# Nanobody variants against the sulfurtransferase subunit TusB

The starting design is a 117-residue nanobody (VHH) set against sulfurtransferase complex subunit TusB from a Theionarchaea archaeon. All structures and binding outcomes here are computed predictions, with no assay behind them. Numbering is sequential along each chain, not by an antibody scheme.

Target: MLYIVNKSPYSSHSLESCLKIAKEGDSVLLIEDGVLGVSHELVSKTQEKGISVYVLEADAHARGIQSPIPVVDYGGFVDLVAADGVVTWS

Starting design: QVQLQESGGGLVQPGGSLRLSCAASGSNLGGFIVGWYRQAPGKQREPVAISLSPDFAYYAEPVKGRFTISRDNAQNKVYLQMNSLKPEDTAVYYCWLKDYISRGMSWGQGTQVTVSS

Binder framework residues Y37, P47 and A60, with I50, W96 and M105, cover the target helix carrying Y74, F77, V78 and A82. CDR1 residue I33 rests on target V81 and V86. In CDR2, L52 meets target I4 and F77, F56 meets N6, and Y58 hydrogen-bonds to E32. CDR3 residues K98, Y100, R103 and G104 hydrogen-bond to the target backbone between V81 and V86.

Edits are always to the binder. Each variant is built on and compared with the reference, the best design so far.

## 1. A57P, Y58I, Y100Q, G104R

Together, these edits are predicted to be tolerated. Binder I58 gives up tyrosine's contacts with target I31 and E32, lying against Y74 and F77. Q100 still bonds to the target's V86 backbone, while P57 and R104 have no steady partner. Binder R103 trades target A83 for a salt bridge with D84, so gains may offset losses.

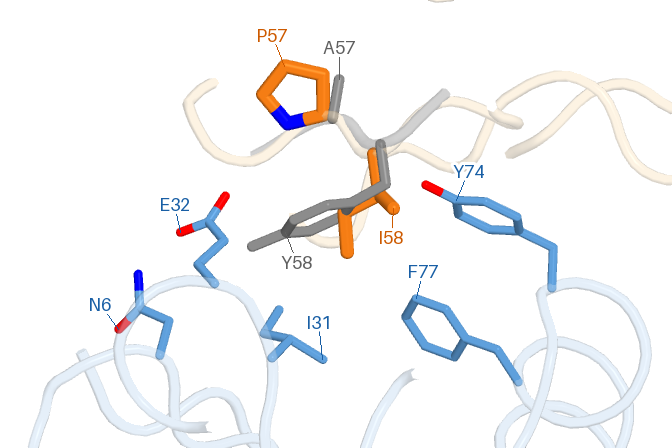
Y58I and A57P near target E32, Y74 and F77, with old side chains gray, new ones orange and target residues blue. Each close-up shows one of several predicted models, with close polar atoms joined by dashes; the text goes by what most predictions agree on, which may be fewer bonds.

## 2. Y58T

The modelled interaction is essentially unchanged. The smaller threonine loses target I31 and E32 but keeps F77 and adds a backbone hydrogen bond to Y74. The bond to E32 thus seems replaceable.

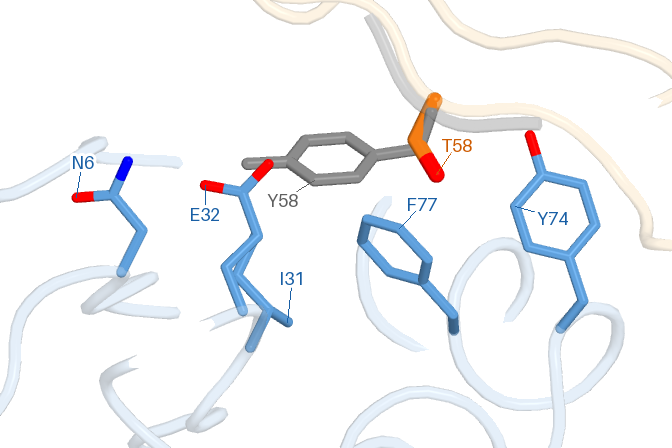
Y58T with target I31, E32, Y74 and F77.

## 3. I33K

I33K is predicted to be damaging, and the binder can no longer be placed reliably. Isoleucine sits against target V81 and V86, a nonpolar patch that probably offers nothing to compensate for burying lysine's charge.

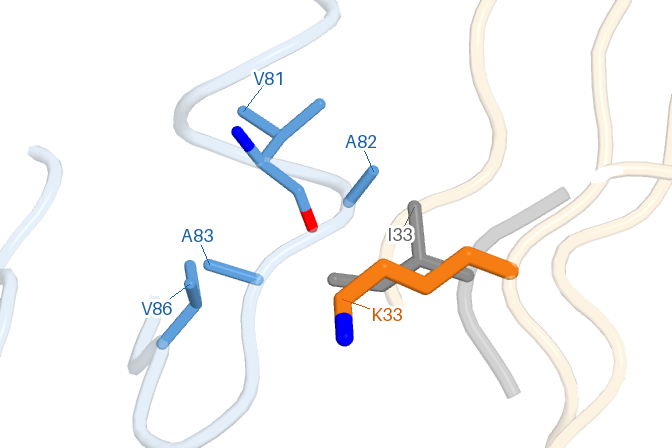
I33K beside target V81 and V86.

## 4. I33M, Y59S, I101L, R103F

This variant is less likely to bind, by the model, and its position on the target is uncertain. Methionine replaces the branched side chain on target V81 and V86, and phenylalanine cannot supply arginine's side-chain hydrogen bonds near target A83. Either could matter, but neither is separated from the other edits.

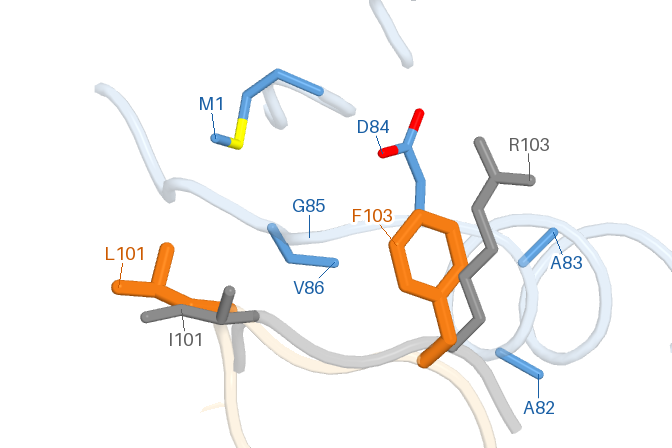
R103F and I101L near target A83, D84 and G85.

## 5. L52R, F56D, Y100N, S102N

The combination is expected to reduce affinity sharply and yields no dependable binding geometry. In the reference, binder L52 lies on target I4 and F77, and F56 on N6. Charges in place of these hydrophobic residues are a plausible cause, though not an isolated one.

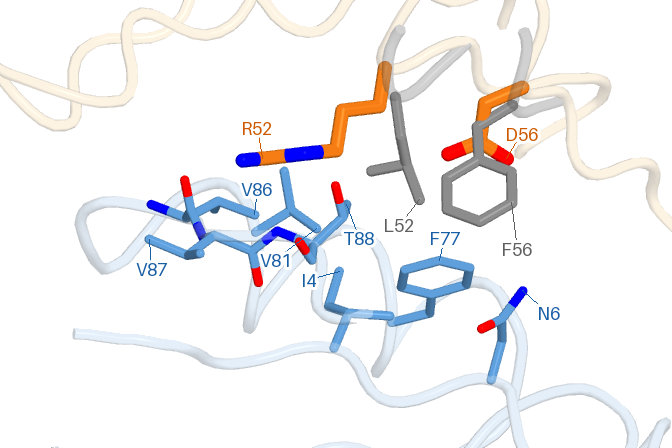
L52R and F56D laid onto the earlier design's pose, near target I4, N6 and F77.

## 6. F56H, Y58D, K98V, Y100L

The modelled interaction gets much weaker, with no trustworthy arrangement of the partners. Valine cannot reproduce binder K98's hydrogen bonds to the target backbone at V81 and D84, and aspartate brings negative charge to where Y58 met target E32. Both may contribute. The reference remains the starting design.

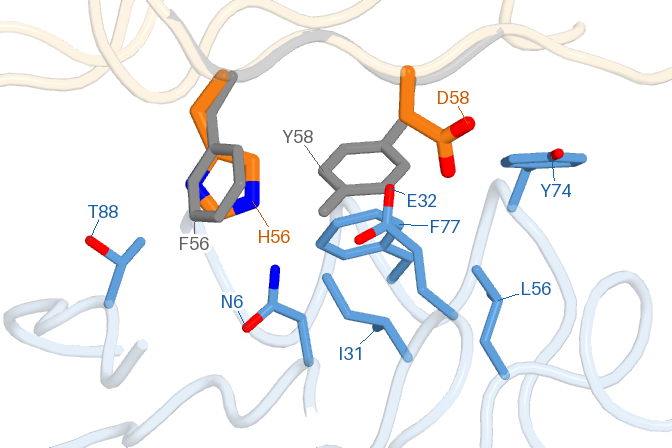
Y58D and F56H laid onto the earlier design's pose, near target N6, E32 and Y74.

## 7. F56L, Y58T, Y100K, I101L

This set is predicted to be advantageous and becomes the reference, with all its edits carried forward. Binder T58 hydrogen-bonds to target Y74 and touches F77, while binder E61 gains contact with target A58. L56 only grazes target N6, I31, E32 and T88. K100 keeps the backbone pairing with target V86, and L101 stays peripheral. Y58T alone made no difference, so the gain probably involves the other edits or their combination.

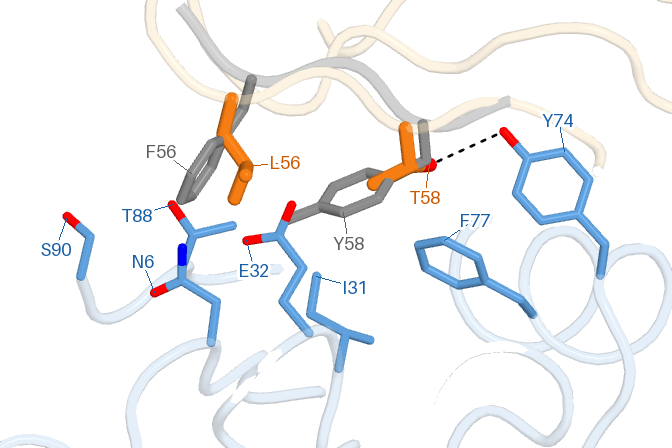
Y58T and F56L with target N6, I31, E32, Y74 and F77.

## 8. S102N

Predicted affinity holds steady. Serine and asparagine both merely brush target D84 and G85, consistent with a position at the rim of the interface.

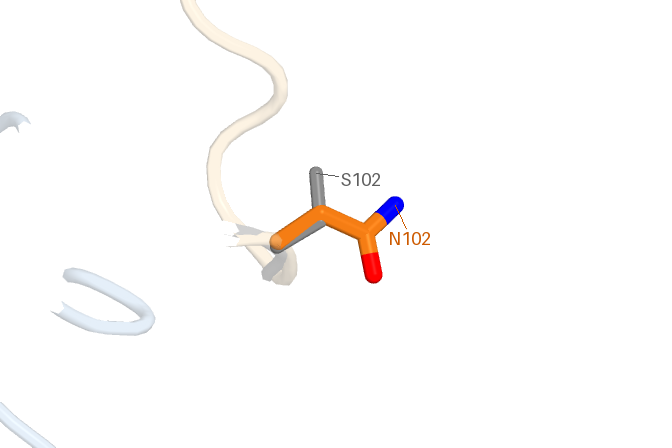
S102N, with no target residue close enough to be drawn.

## 9. K100Y

Restoring tyrosine is predicted to be tolerated. Both residues pair with target V86 backbone to backbone, which likely explains why the side chain matters little. Lysine alone is therefore unlikely to account for the gain in variant 7.

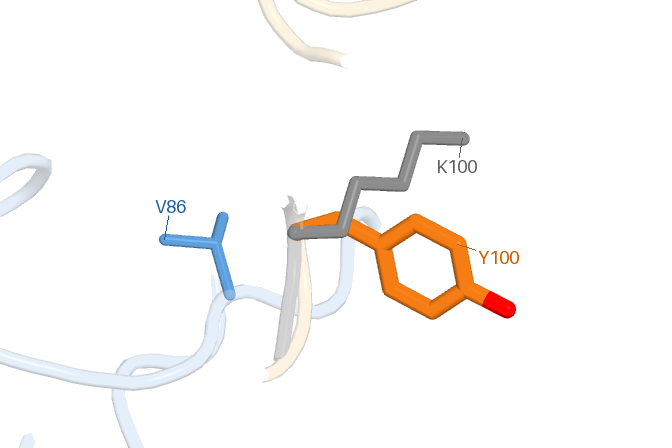
K100Y beside target V86.

## 10. T58D

T58D is expected to reduce affinity. Aspartate keeps the backbone bond to target Y74 but loses threonine's additional hydrogen bond and sits close to target D59. Repulsion between the like charges is a reasonable explanation. Binder Y59 also loses its bond to Y74, and I50 shifts from target V78 to V81.

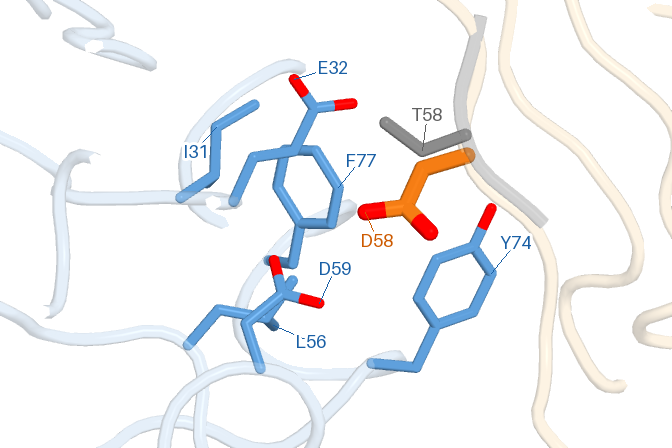
T58D with target D59, Y74 and F77.

## 11. L56Y

With tyrosine here, the modelled interaction gets weaker. The ring presses on target I31 and E32, which leucine only skims, while binder E61 loses target A58. The extra bulk may disturb how the binder sits, so closer contact need not help.

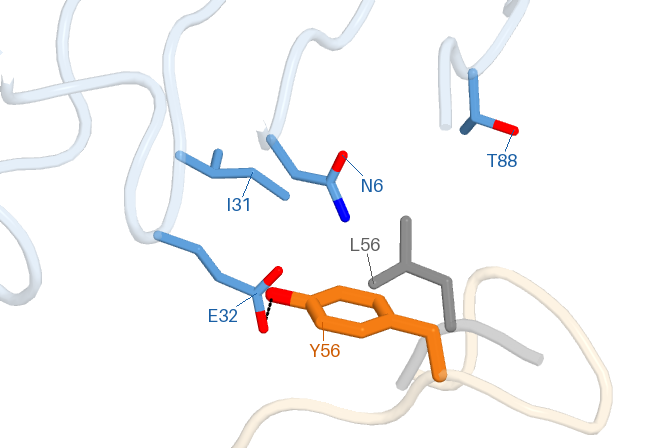
L56Y with target N6, I31, E32 and T88.

## 12. L52F

The variant is about as likely to bind as the reference, by the model. Phenylalanine retains target I4 and F77 and also reaches V81, V86 and T88. This largely nonpolar surface seems to accept either hydrophobic residue without rewarding the larger one.

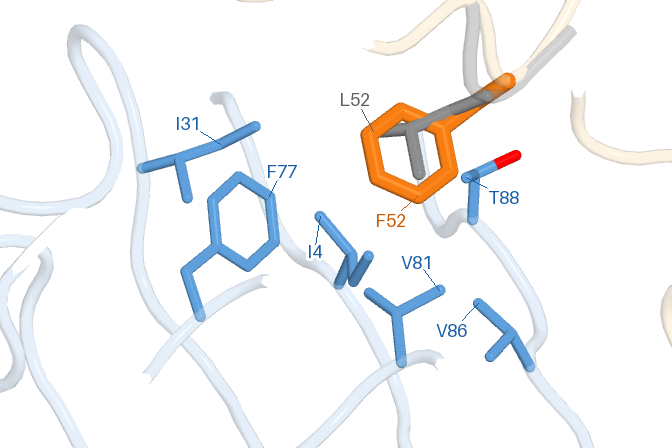
L52F among target I4, F77, V81, V86 and T88.

## 13. S102T

No real change in affinity is expected. Threonine adds a methyl group but, like serine, has only fleeting contact with target D84 and G85.

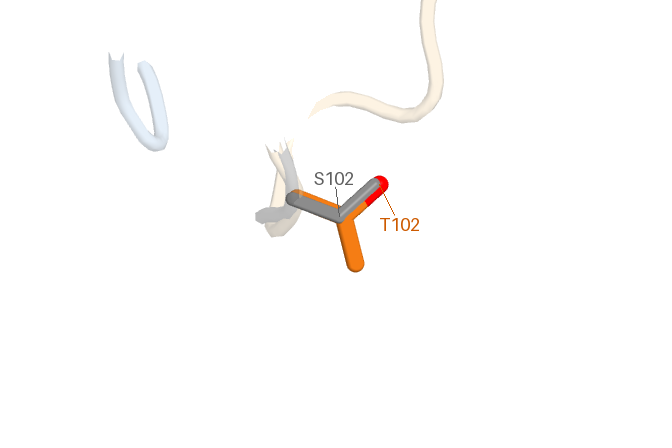
S102T, with no target residue near enough to be shown.

## 14. L56R, T58K, Y59N, R103N

These edits are predicted to be severely damaging. Binder K58 forms a salt bridge with target D59, but the hydrogen bonds from binder positions 58 and 59 to target Y74 disappear, as does the bond from 103 to target A83. R56 remains loosely engaged, and I50 leaves target V78. The new charge pair apparently cannot make up for these losses.

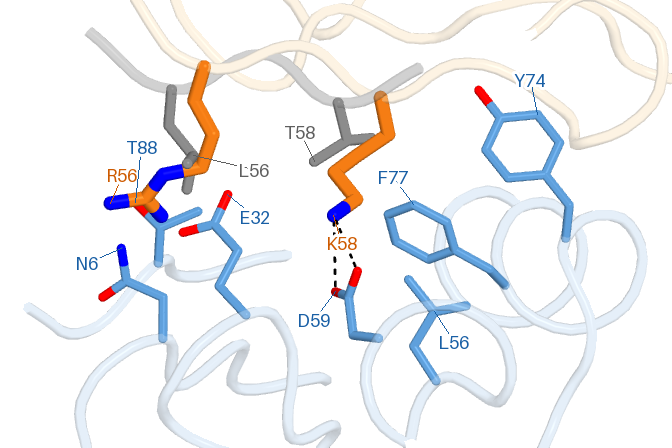
T58K and L56R near target E32, D59, Y74 and F77.

## 15. L56N, T58L, K100R, G104R

By the model, this variant is far less likely to bind. Binder L58 touches target Y74 and F77 without threonine's hydrogen bonds, and R104 loses glycine's backbone bond to target A82. N56 stays marginal and R100 keeps the backbone pairing, while binder I50 and E61 lose target V78 and A58, respectively. G104R was tolerated within variant 1, so it cannot simply be blamed.

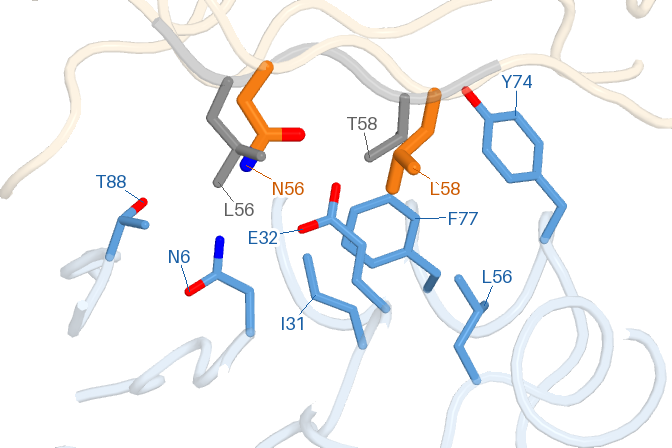
T58L and L56N near target N6, I31, Y74 and F77.

## 16. F32Y, T58I, K100Q, G104R

The modelled interaction weakens. Binder I58 adds contact with target I31 but keeps only the backbone bond to Y74. Q100 adds a bond to target V86, and Y32 has no stable contact. Bonds from binder 59, 98 and 104 to target Y74, V81 and A82, respectively, are lost. Variant 1 tolerated the same residues at 58, 100 and 104, so context or F32Y may matter.

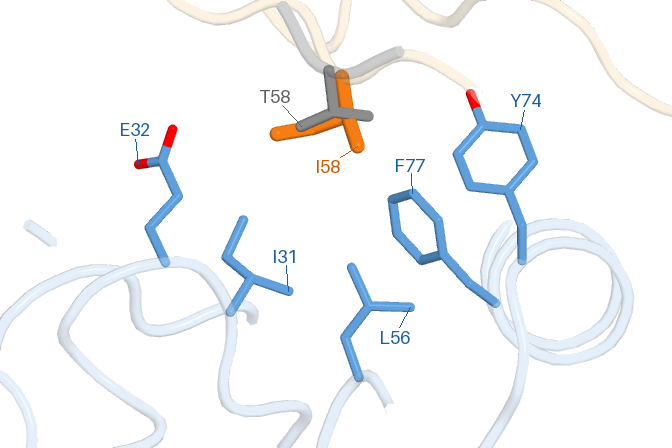
T58I with target I31, Y74 and F77.

## 17. L101Y

L101Y is predicted to be neutral. Leucine skims target G85, and tyrosine extends toward V86 and V87, but these contacts seem too light to help.

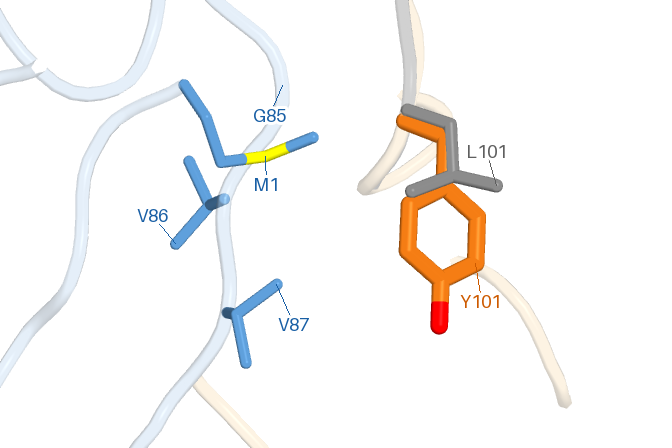
L101Y near target G85, V86 and V87.

## 18. Y59L

The modelled interaction is about as strong as before. Binder position 59 loses its backbone hydrogen bond to target Y74 and retains only a glancing contact, suggesting that this bond is dispensable.

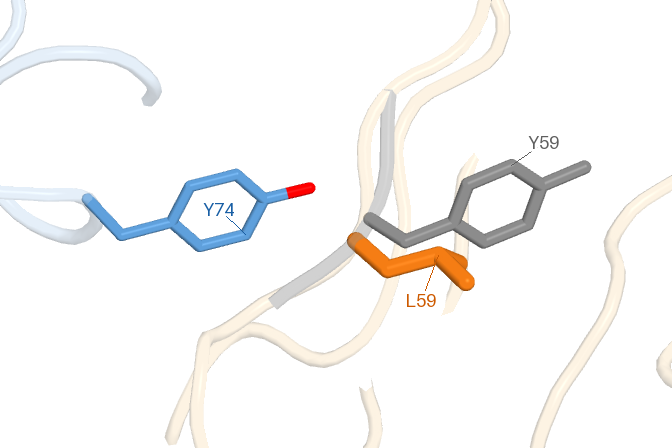
Y59L beside target Y74.

## 19. M105Q

M105Q is expected to enhance affinity greatly, and the variant becomes the reference. Methionine only rests against target A82, whereas glutamine hydrogen-bonds to its backbone. An amide plausibly suits this helix end, where backbone carbonyls lack helical partners. Binder I50 and L52 also gain target V81 and T58 settles against Y74, although L52 leaves F77 and Y59 loses its bond to Y74. This rearrangement may share in the gain.

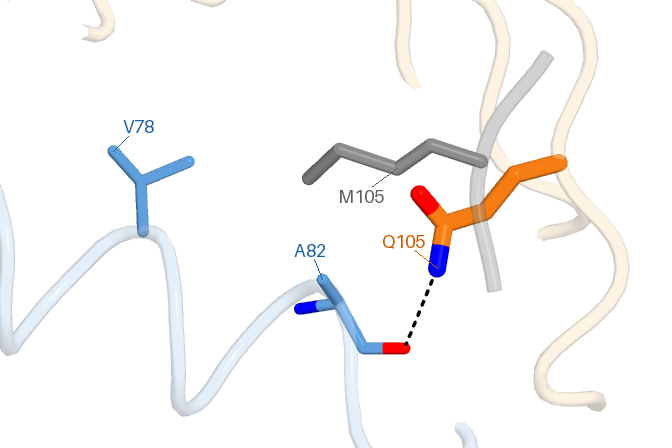
M105Q with target V78 and A82.

## The final design

Variant 19 is the best overall, carrying F56L, Y58T, Y100K, I101L and M105Q. Its interface is modelled with confidence, and its predicted binding is far stronger than that of the starting design.

Final design: QVQLQESGGGLVQPGGSLRLSCAASGSNLGGFIVGWYRQAPGKQREPVAISLSPDLATYAEPVKGRFTISRDNAQNKVYLQMNSLKPEDTAVYYCWLKDKLSRGQSWGQGTQVTVSS

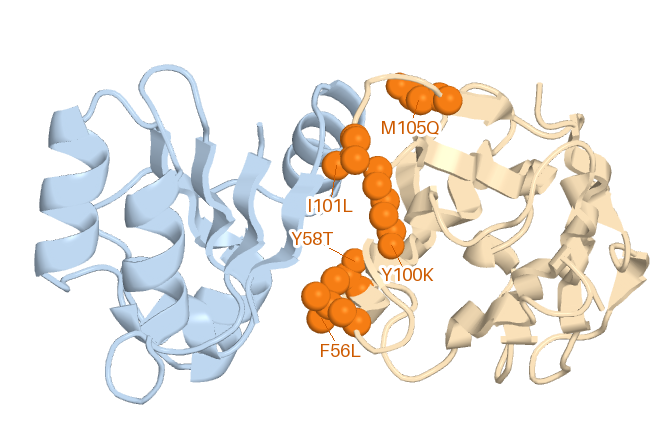
The final complex, with the target pale blue, the binder pale orange and side chains that differ from the start as orange spheres.

## What the target wants

The predictions favor hydrophobic cover for target Y74, F77, V78, V81 and V86, supplied by binder I33, Y37, P47, I50, L52, A60 and W96. Of these, only 33 and 52 were varied: isoleucine is preferred at 33, and leucine or phenylalanine serves at 52.

Around this core, they favor hydrogen bonds to the target backbone from V81 to V86. Glutamine at binder 105 gives the clearest single gain. K98 and R103 also bond there, though neither was changed alone, while position 100 works through its backbone and accepts lysine or tyrosine. In CDR2, the favored pairing is leucine at 56 with a small, neutral threonine at 58 that bonds to target Y74. Binder positions 59, 101 and 102 tolerate the single edits tried, without benefit.

The predictions argue against lysine at binder 33, aspartate at 58 near target D59, and tyrosine at 56. Extra contacts or a new salt bridge do not by themselves improve predicted binding.